The binder in this story covers a patch of helices, loops and a short strand on a DUF4157 domain-containing protein from Burkholderiaceae. It is a nanobody that reaches this surface with its three CDR loops and some framework residues. All structures and binding changes here come from computation, and none has been observed at the bench.

Target: MKIRIHSIWRVVPVPVIVVRRLPGRVVGISLGPLVLVRHGYHDDWPTLVHELEHCKQFWRGGAVIHLVRYLADPKYRLRTEIEAYRAELAACPPAERKGRLYDSADALAFGYGLGVDARACRRLLRVPG

Starting nanobody: QVQLQESGGGLVQAGGSLRLSCAASGTFFSIYTAGWYRQAPGKERELVASITPDGSTNYADSVKGRFTISRDNAKNTVYLQMNSLKPEDTAVYYCAVALSFPFGRLPPPEYWGQGTQVTVSS

Folding the sequences together gives this model.
Amino acid sequence: MKIRIHSIWRVVPVPVIVVRRLPGRVVGISLGPLVLVRHGYHDDWPTLVHELEHCKQFWRGGAVIHLVRYLADPKYRLRTEIEAYRAELAACPPAERKGRLYDSADALAFGYGLGVDARACRRLLRVPG
Amino acid sequence: QVQLQESGGGLVQAGGSLRLSCAASGTFFSIYTAGWYRQAPGKERELVASITPDGSTNYADSVKGRFTISRDNAKNTVYLQMNSLKPEDTAVYYCAVALSFPFGRLPPPEYWGQGTQVTVSS
Repeated sequence: MKIRIHSIWRVVPVPVIVVRRLPGRVVGISLGPLVLVRHGYHDDWPTLVHELEHCKQFWRGGAVIHLVRYLADPKYRLRTEIEAYRAELAACPPAERKGRLYDSADALAFGYGLGVDARACRRLLRVPG
Repeated sequence: QVQLQESGGGLVQAGGSLRLSCAASGTFFSIYTAGWYRQAPGKERELVASITPDGSTNYADSVKGRFTISRDNAKNTVYLQMNSLKPEDTAVYYCAVALSFPFGRLPPPEYWGQGTQVTVSS
């Protein structure tokens, strides 16, 4: 287990804990103010950016209130995941972005209990221009 | 390890029906989101339908109202009932599963079946 410190908004520290295993095939988890990331993905900057965006959402969304809304409200969950995947895609090298867009849209549609199909998710995750 | 085996594909006339089954081997199927993808020749793979562990469903617009996904956790099986089939539904249909986990960054589905051909003739 390794601990690394990243920051959001340049000044708020975020502990990133590198772990050997996570439940199922999960590669990273945002637990409010901190991140767990699976070994092997801890150097994948776009994945870290995804989780850091959730950390920003935690503080902007009222901490515990954000966590409750995420679990209880599918629309809020969809919006927050769209934000995190968009941030991830923006941090992704251009040559890899299309493939990552498709993979991210499938993950968004398939894995979060949302009412949105993968084609709609691809439209929601596209970065203009 | 999770292994998936599709069945129920075949040739059917337009307007007909087919029921696809996907039998999962391995433990903890009940905690996985399951779904069906399809890929026609020369086209991108697309998600057709998915069903979460708690029974929430998601459908592609092109199949909504005609296809129904369901699951039987006791039999580790997911089903796709396909009614009012059209020639454009012709594709290889793949079963897939992924763990649904709140607050988690998920990869795309990693466990896939071998595929079953569905051909809809006019």

Positions are counted straight along each chain, without an antibody numbering scheme. Each variant is compared with the baseline, the best design up to that point.

What happens with G to S at position 35? This CDR1 glycine only grazes the target's F110. Predicted affinity falls, and the variant has no reliable pose. Several binder residues surround F110, so there may be little room for even a small side chain here.

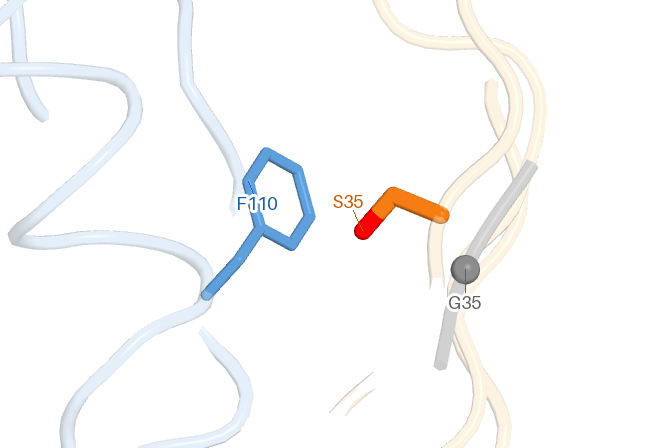
G to S at position 35 beside target F110, with the old side chain gray, the new one orange and target residues blue. Here and below, any dashes link polar atoms that lie close in one sampled model; only those that persist from model to model count as bonds in the text.

How about T to M at position 33, T to Y at position 52 and E to I at position 110? T33 in CDR1 rests on target F110, T52 in CDR2 brushes target G113, and E110 in CDR3 forms a salt bridge with target R25. Together they lower predicted affinity and leave the pose uncertain. Added bulk or the missing charge could be responsible, but the effects cannot be separated.

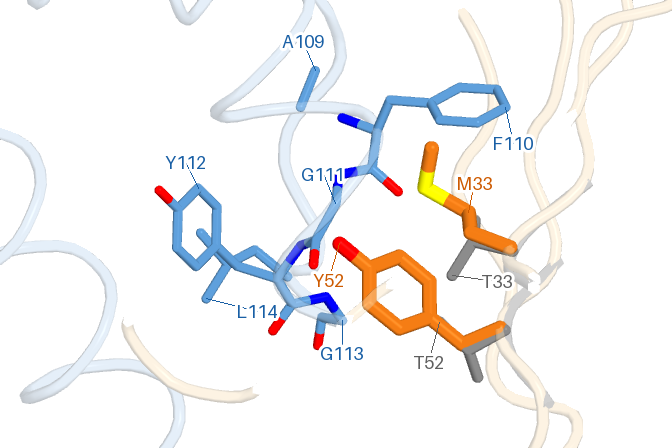
T to M at position 33 and T to Y at position 52, laid onto the earlier pose beside target A109 to L114.

What does R to L at position 105 do? This CDR3 arginine lies against target V27, H50 and Y85, hydrogen-bonds backbone to backbone with G28, and forms a salt bridge with E88, though it also sits near the target's positive R100. Predicted affinity holds about level, so arginine stays. Leucine keeps the packing and the G28 bond, adding contact with target T47 and a backbone bond to V27. The salt bridge seems dispensable when a sizeable nonpolar side chain fills the space.

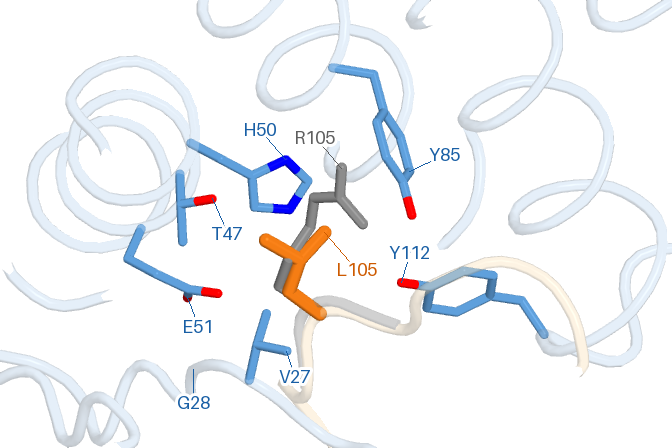
R to L at position 105 among target V27, G28, T47, H50 and Y85.

And R to T at position 105? The same packing and salt bridge are in play. This time predicted affinity falls, with no trustworthy pose. Threonine is short and branches next to the backbone, so it probably cannot reach the surface that arginine and leucine both cover.

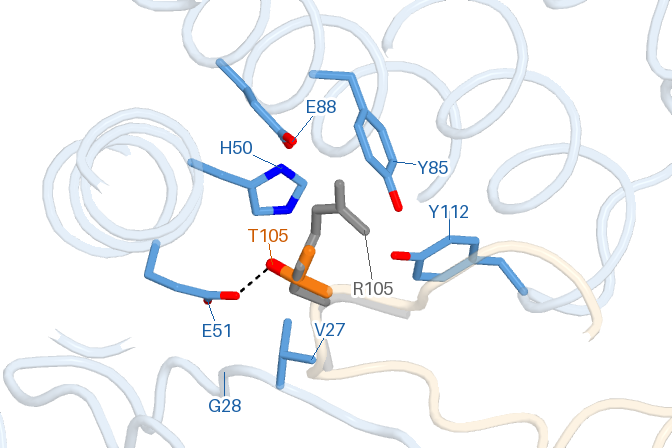
R to T at position 105 near target V27, H50, Y85 and E88.

What comes of combining P to L at position 102, R to H at position 105 and P to D at position 109? These CDR3 prolines touch target L71 and F110 respectively, while the arginine pairs with target E88. The result is a fall in predicted affinity and an unresolved pose. Removing two prolines may loosen the loop, and aspartate is a poor neighbor for an aromatic ring, but no single mutation can be blamed.

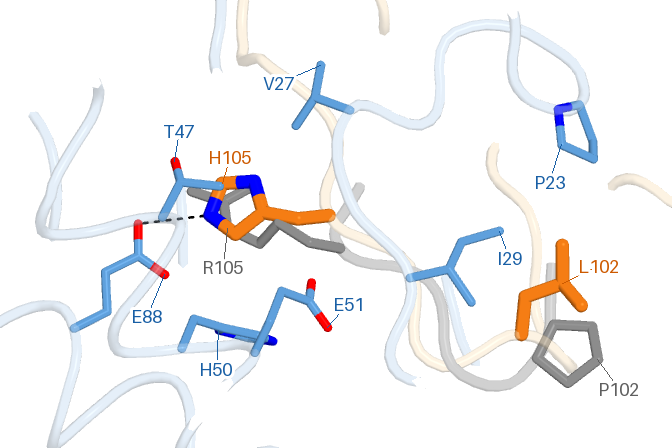
P to L at position 102 and R to H at position 105 near target P23, V27, I29, H50 and E88.

What about L to K at position 106? This CDR3 leucine leans on target G111 and Y112. Predicted affinity hardly moves, and the baseline stands. Lysine gives up that packing but hydrogen-bonds to the backbone of target G111, while the binder's S100 loses its bond to that same residue. It looks like an even trade.

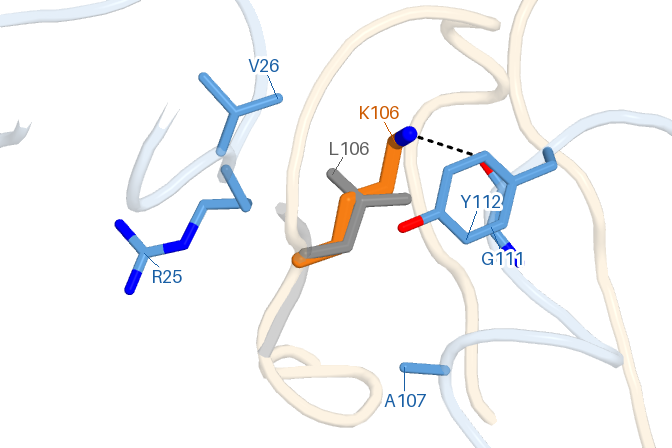
L to K at position 106 beside target G111 and Y112.

How does G to A at position 104 fare? The glycine, in the middle of CDR3, makes a backbone hydrogen bond to target Y112. Predicted affinity rises sharply, and this becomes the baseline. Alanine keeps the bond and sets its methyl group against target V26. Elsewhere, the binder's Y37 replaces its R45 as the polar partner of target D106, and the binder's L106 gains a backbone bond to Y112. The methyl probably fills a small nonpolar gap, and may also steady the loop, since alanine allows fewer backbone shapes than glycine.

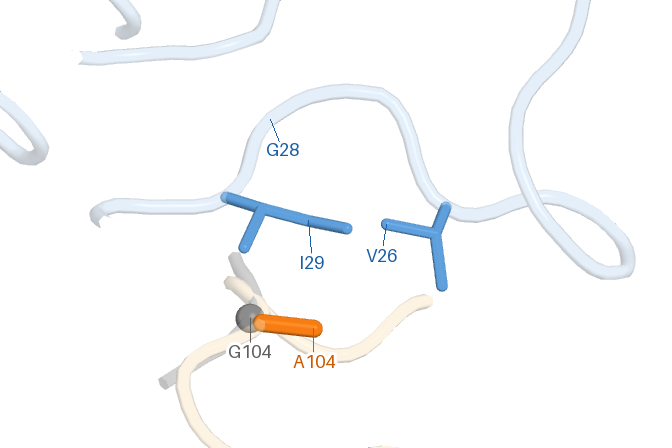
G to A at position 104 beside target V26, G28 and I29.

What follows from S to N at position 50? In the baseline, this CDR2 serine touches target F110 and hydrogen-bonds to its backbone. Predicted affinity drops. Asparagine still touches F110 but bonds to the backbone of target A109 instead, and the binder loses the bond from Y37 to target D106 and the contact of L47 with A109. The larger side chain may nudge this part of the interface out of place.

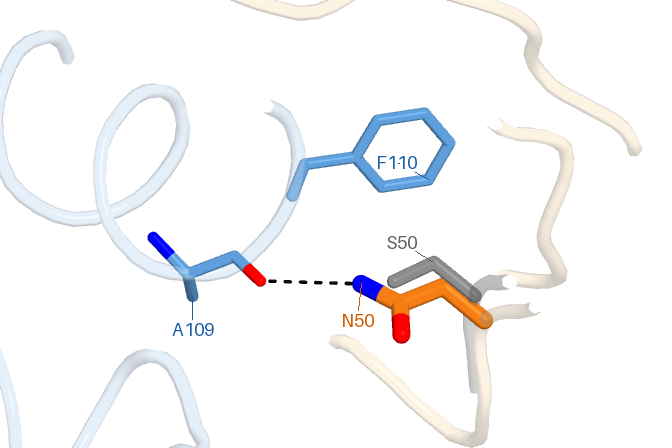
S to N at position 50 beside target A109 and F110.

What if N to H at position 58 joins P to F at position 109 and E to Q at position 110? N58 in CDR2 touches target G115 and V116 and bonds to the backbones of A109 and V116. The binder's P109 sits on target F110, and its E110 on R25. Predicted affinity falls steeply. Histidine touches target G115 through D117 without either hydrogen bond, phenylalanine leaves F110 and only skims D103 and D106, and glutamine bonds with G24 and R25. Losing cover on F110 is a plausible cost, though the mutations are not tested apart.

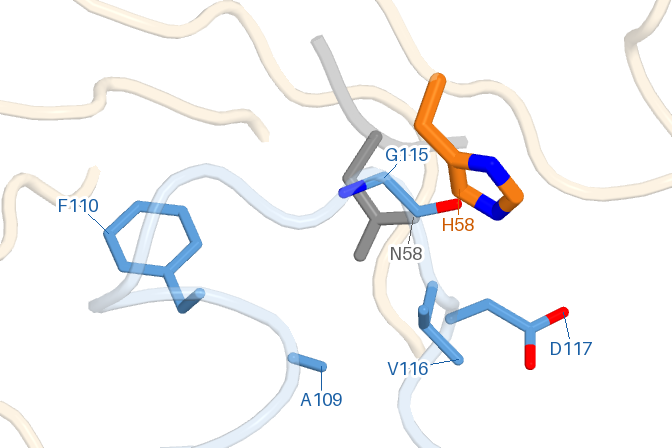
N to H at position 58 near target A109, G115, V116 and D117.

What does F to L at position 101 bring? This CDR3 phenylalanine contacts target P23 and I29. Predicted affinity rises, and leucine is carried forward. It keeps only the P23 contact, so the contacts do not explain the gain. A smaller nonpolar side chain may simply settle more comfortably here.

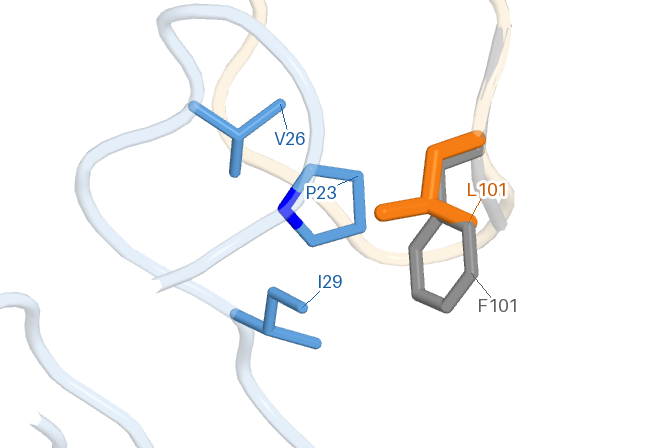
F to L at position 101 near target P23, V26 and I29.

How does the interface take E to D at position 110? By now the glutamate rests on target R25 without its original salt bridge. The mutation lowers predicted affinity. Aspartate still touches R25 and adds a hydrogen bond to its backbone, but the binder's L106 loses its bond to target Y112. The shorter side chain may tug CDR3 away from a better position.

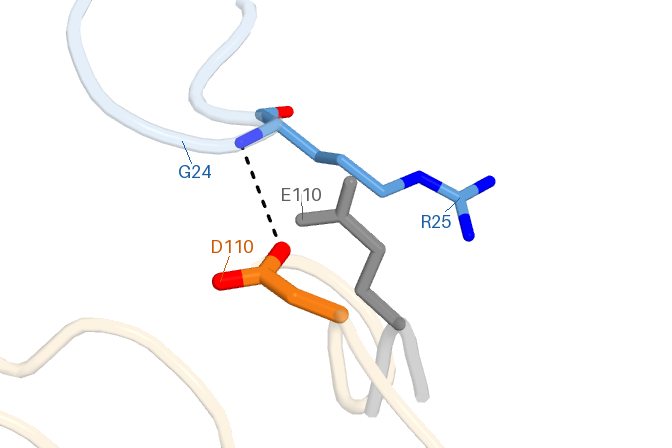
E to D at position 110 beside target G24 and R25.

What about P to L at position 107? This CDR3 proline lies against target R25 and V26. Predicted affinity goes down. Leucine touches R25 and V27 and gains a backbone bond with R25, while the binder's F103 leaves target L71 and its L106 loses both the G111 contact and the Y112 bond. Proline's rigid ring probably holds the loop in a shape that suits its neighbors.

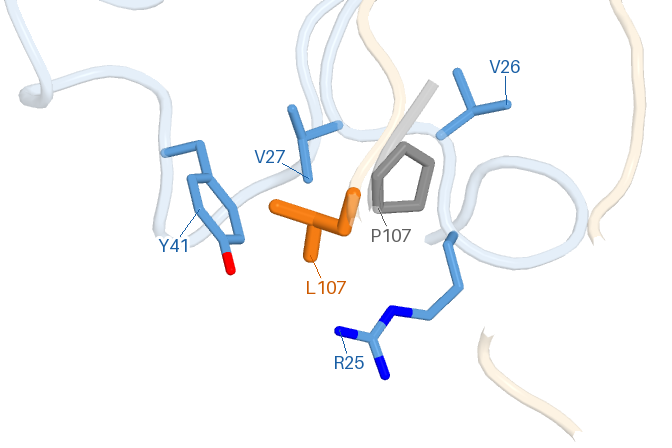
P to L at position 107 near target R25, V26 and V27.

How does S to N at position 50 behave now that the binder carries L101? The serine still touches and bonds to target F110. Predicted affinity is essentially unchanged, and serine stays. Here asparagine keeps both interactions. The binder's N58 loses its two hydrogen bonds, perhaps offset by a new salt bridge between binder E44 and target R122. Evidently the same mutation can play out differently in a slightly different design.

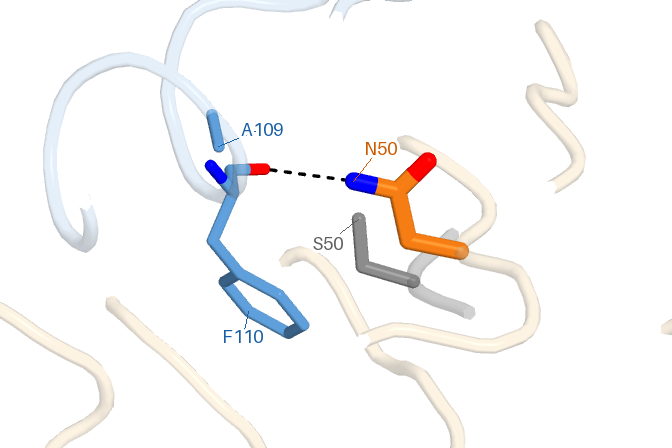
S to N at position 50, in the design carrying L101, beside target A109 and F110.

And S to Q at position 50? It replaces the same serine next to target F110. Predicted affinity takes a large fall. Glutamine keeps the backbone bond but no longer packs against F110. The binder's N58 again loses its bonds, but that also happens with asparagine at no net cost, so the likelier trouble is a side chain too long to nestle beside F110.

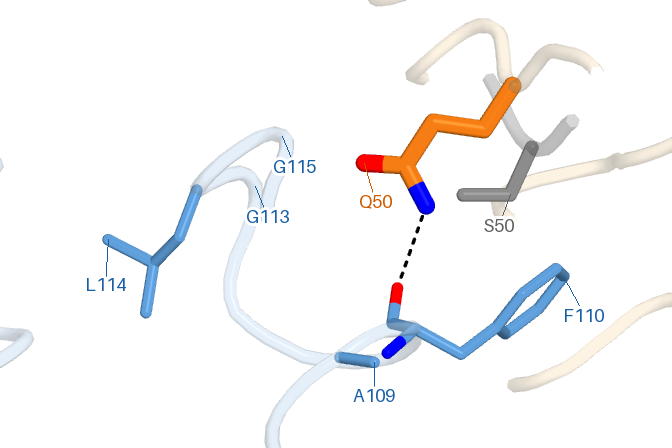
S to Q at position 50 near target A109, F110 and G113 to G115.

What does L to M at position 106 change? The leucine touches target G111 and Y112, with a backbone bond to the latter. Predicted affinity stays about the same, so leucine is kept. Methionine preserves those interactions and reaches target A107 and F110 as well, but the binder's A98 loses touch with F110. As with lysine, the position seems tolerant of different side chains.

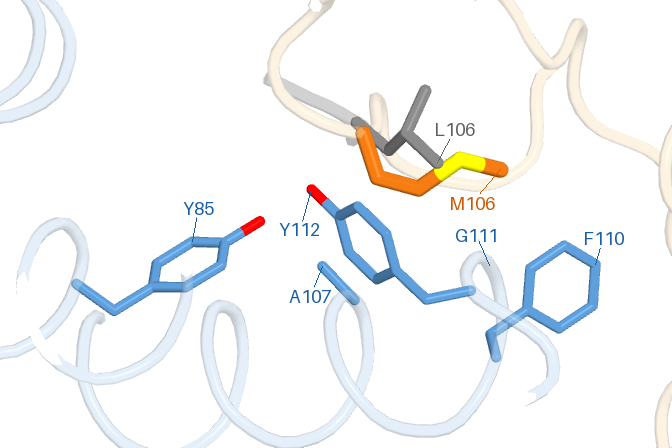
L to M at position 106 among target A107, F110, G111 and Y112.

What happens with G to R at position 35? This is the CDR1 glycine that lightly touches target F110. Predicted affinity plunges, and no dependable pose emerges. Serine already costs something here and the much larger arginine costs more, which suggests that this position needs to leave space free.

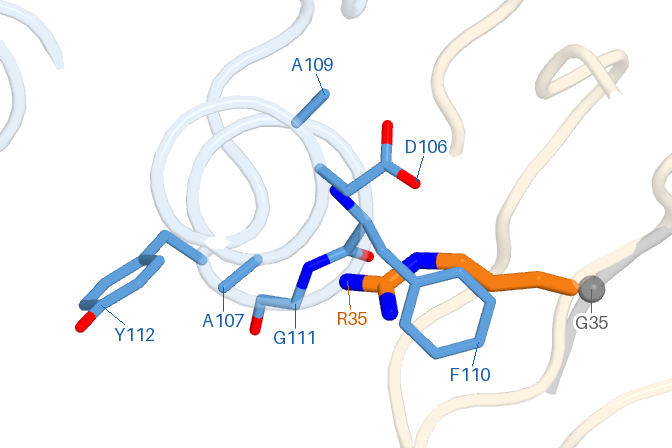
G to R at position 35, laid onto the earlier pose near target D106, A109 and F110.

What about S to G at position 56, S to T at position 100 and L to S at position 106 together? S56 in CDR2 touches target G113, S100 in CDR3 has no lasting contact, and L106 lies on target G111 and Y112. Predicted affinity rises, and all three enter the baseline. The new glycine and threonine just brush target G113 and G111 respectively, while serine touches A107 and Y112 and keeps the backbone bond. The binder's T52, N58 and D61 gain contacts with target Y112, V116 and D117. Trimming side chains may let the binder settle closer to this loop, but the credit belongs to the group.

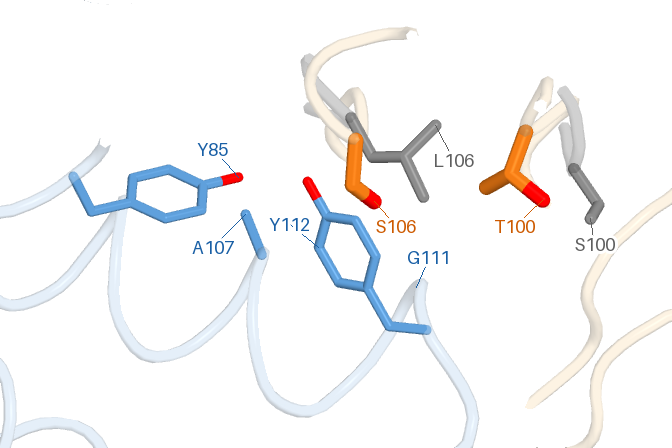
S to T at position 100 and L to S at position 106 near target A107, G111 and Y112.

What comes of N to V at position 58? The asparagine bonds to the backbones of target A109 and V116 and touches G115 and V116. Predicted affinity rises, and valine is kept. It gives up both hydrogen bonds and packs against target A109, G113, G115 and D117, while the binder's D61 is no longer close to the like charge of D117. A compact nonpolar fit and less repulsion may outweigh bonds that water could supply anyway.

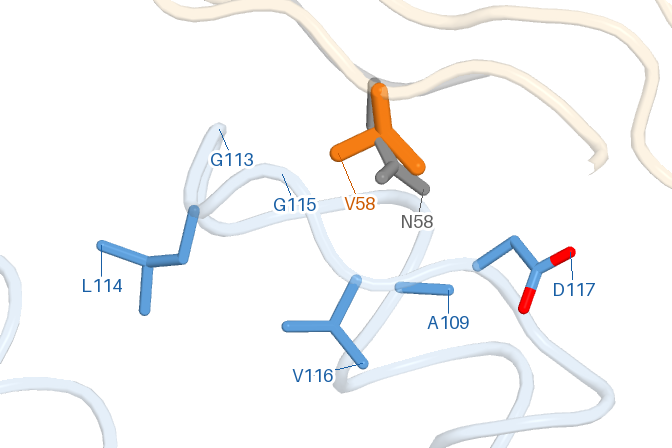
N to V at position 58 among target A109, G113, G115 and D117.

That variant is the best overall, with a confidently modelled interface and predicted affinity far above the starting design's. It carries G56, V58, T100, L101, A104 and S106.

Final nanobody: QVQLQESGGGLVQAGGSLRLSCAASGTFFSIYTAGWYRQAPGKERELVASITPDGGTVYADSVKGRFTISRDNAKNTVYLQMNSLKPEDTAVYYCAVALTLPFARSPPPEYWGQGTQVTVSS

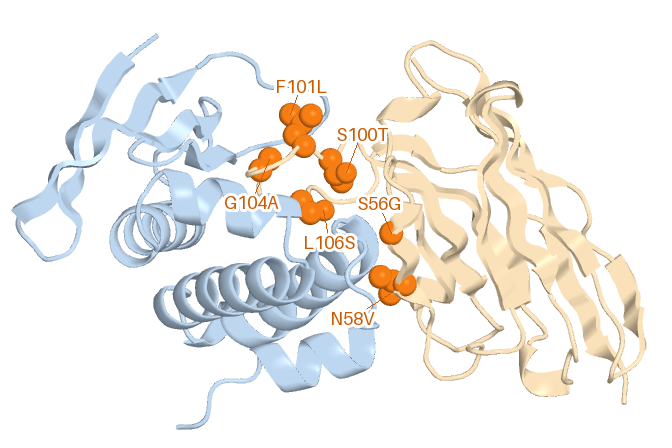
The final complex, with the target pale blue, the binder pale orange and the side chains that differ from the start as orange spheres.

So what does this target want? The predictions favor a close fit around its F110, supplied by the binder's T33, Y37, L47, S50, A98 and P109, with glycine at position 35 leaving room. Along the target's loop from P23 to V26, they favor modest nonpolar side chains in CDR3: leucine at 101, proline at 107 and especially alanine at 104, the clearest gain from a single mutation. The binder's F103 covers target L67, Y70 and L71, and its position 105 appears to need enough reach for target H50 and Y85, which arginine and leucine both provide. Beside the target's loop from Y112 to D117, valine is favored at binder position 58, while position 106 accepts several side chains.

The predictions argue against serine or arginine at binder position 35, glutamine at 50, threonine at 105, leucine at 107 and aspartate at 110, and asparagine at 50 is neutral at best. Across these variants, an extra hydrogen bond is a poor guide to predicted affinity, and a side chain that fits without disturbing its neighbors is a better one.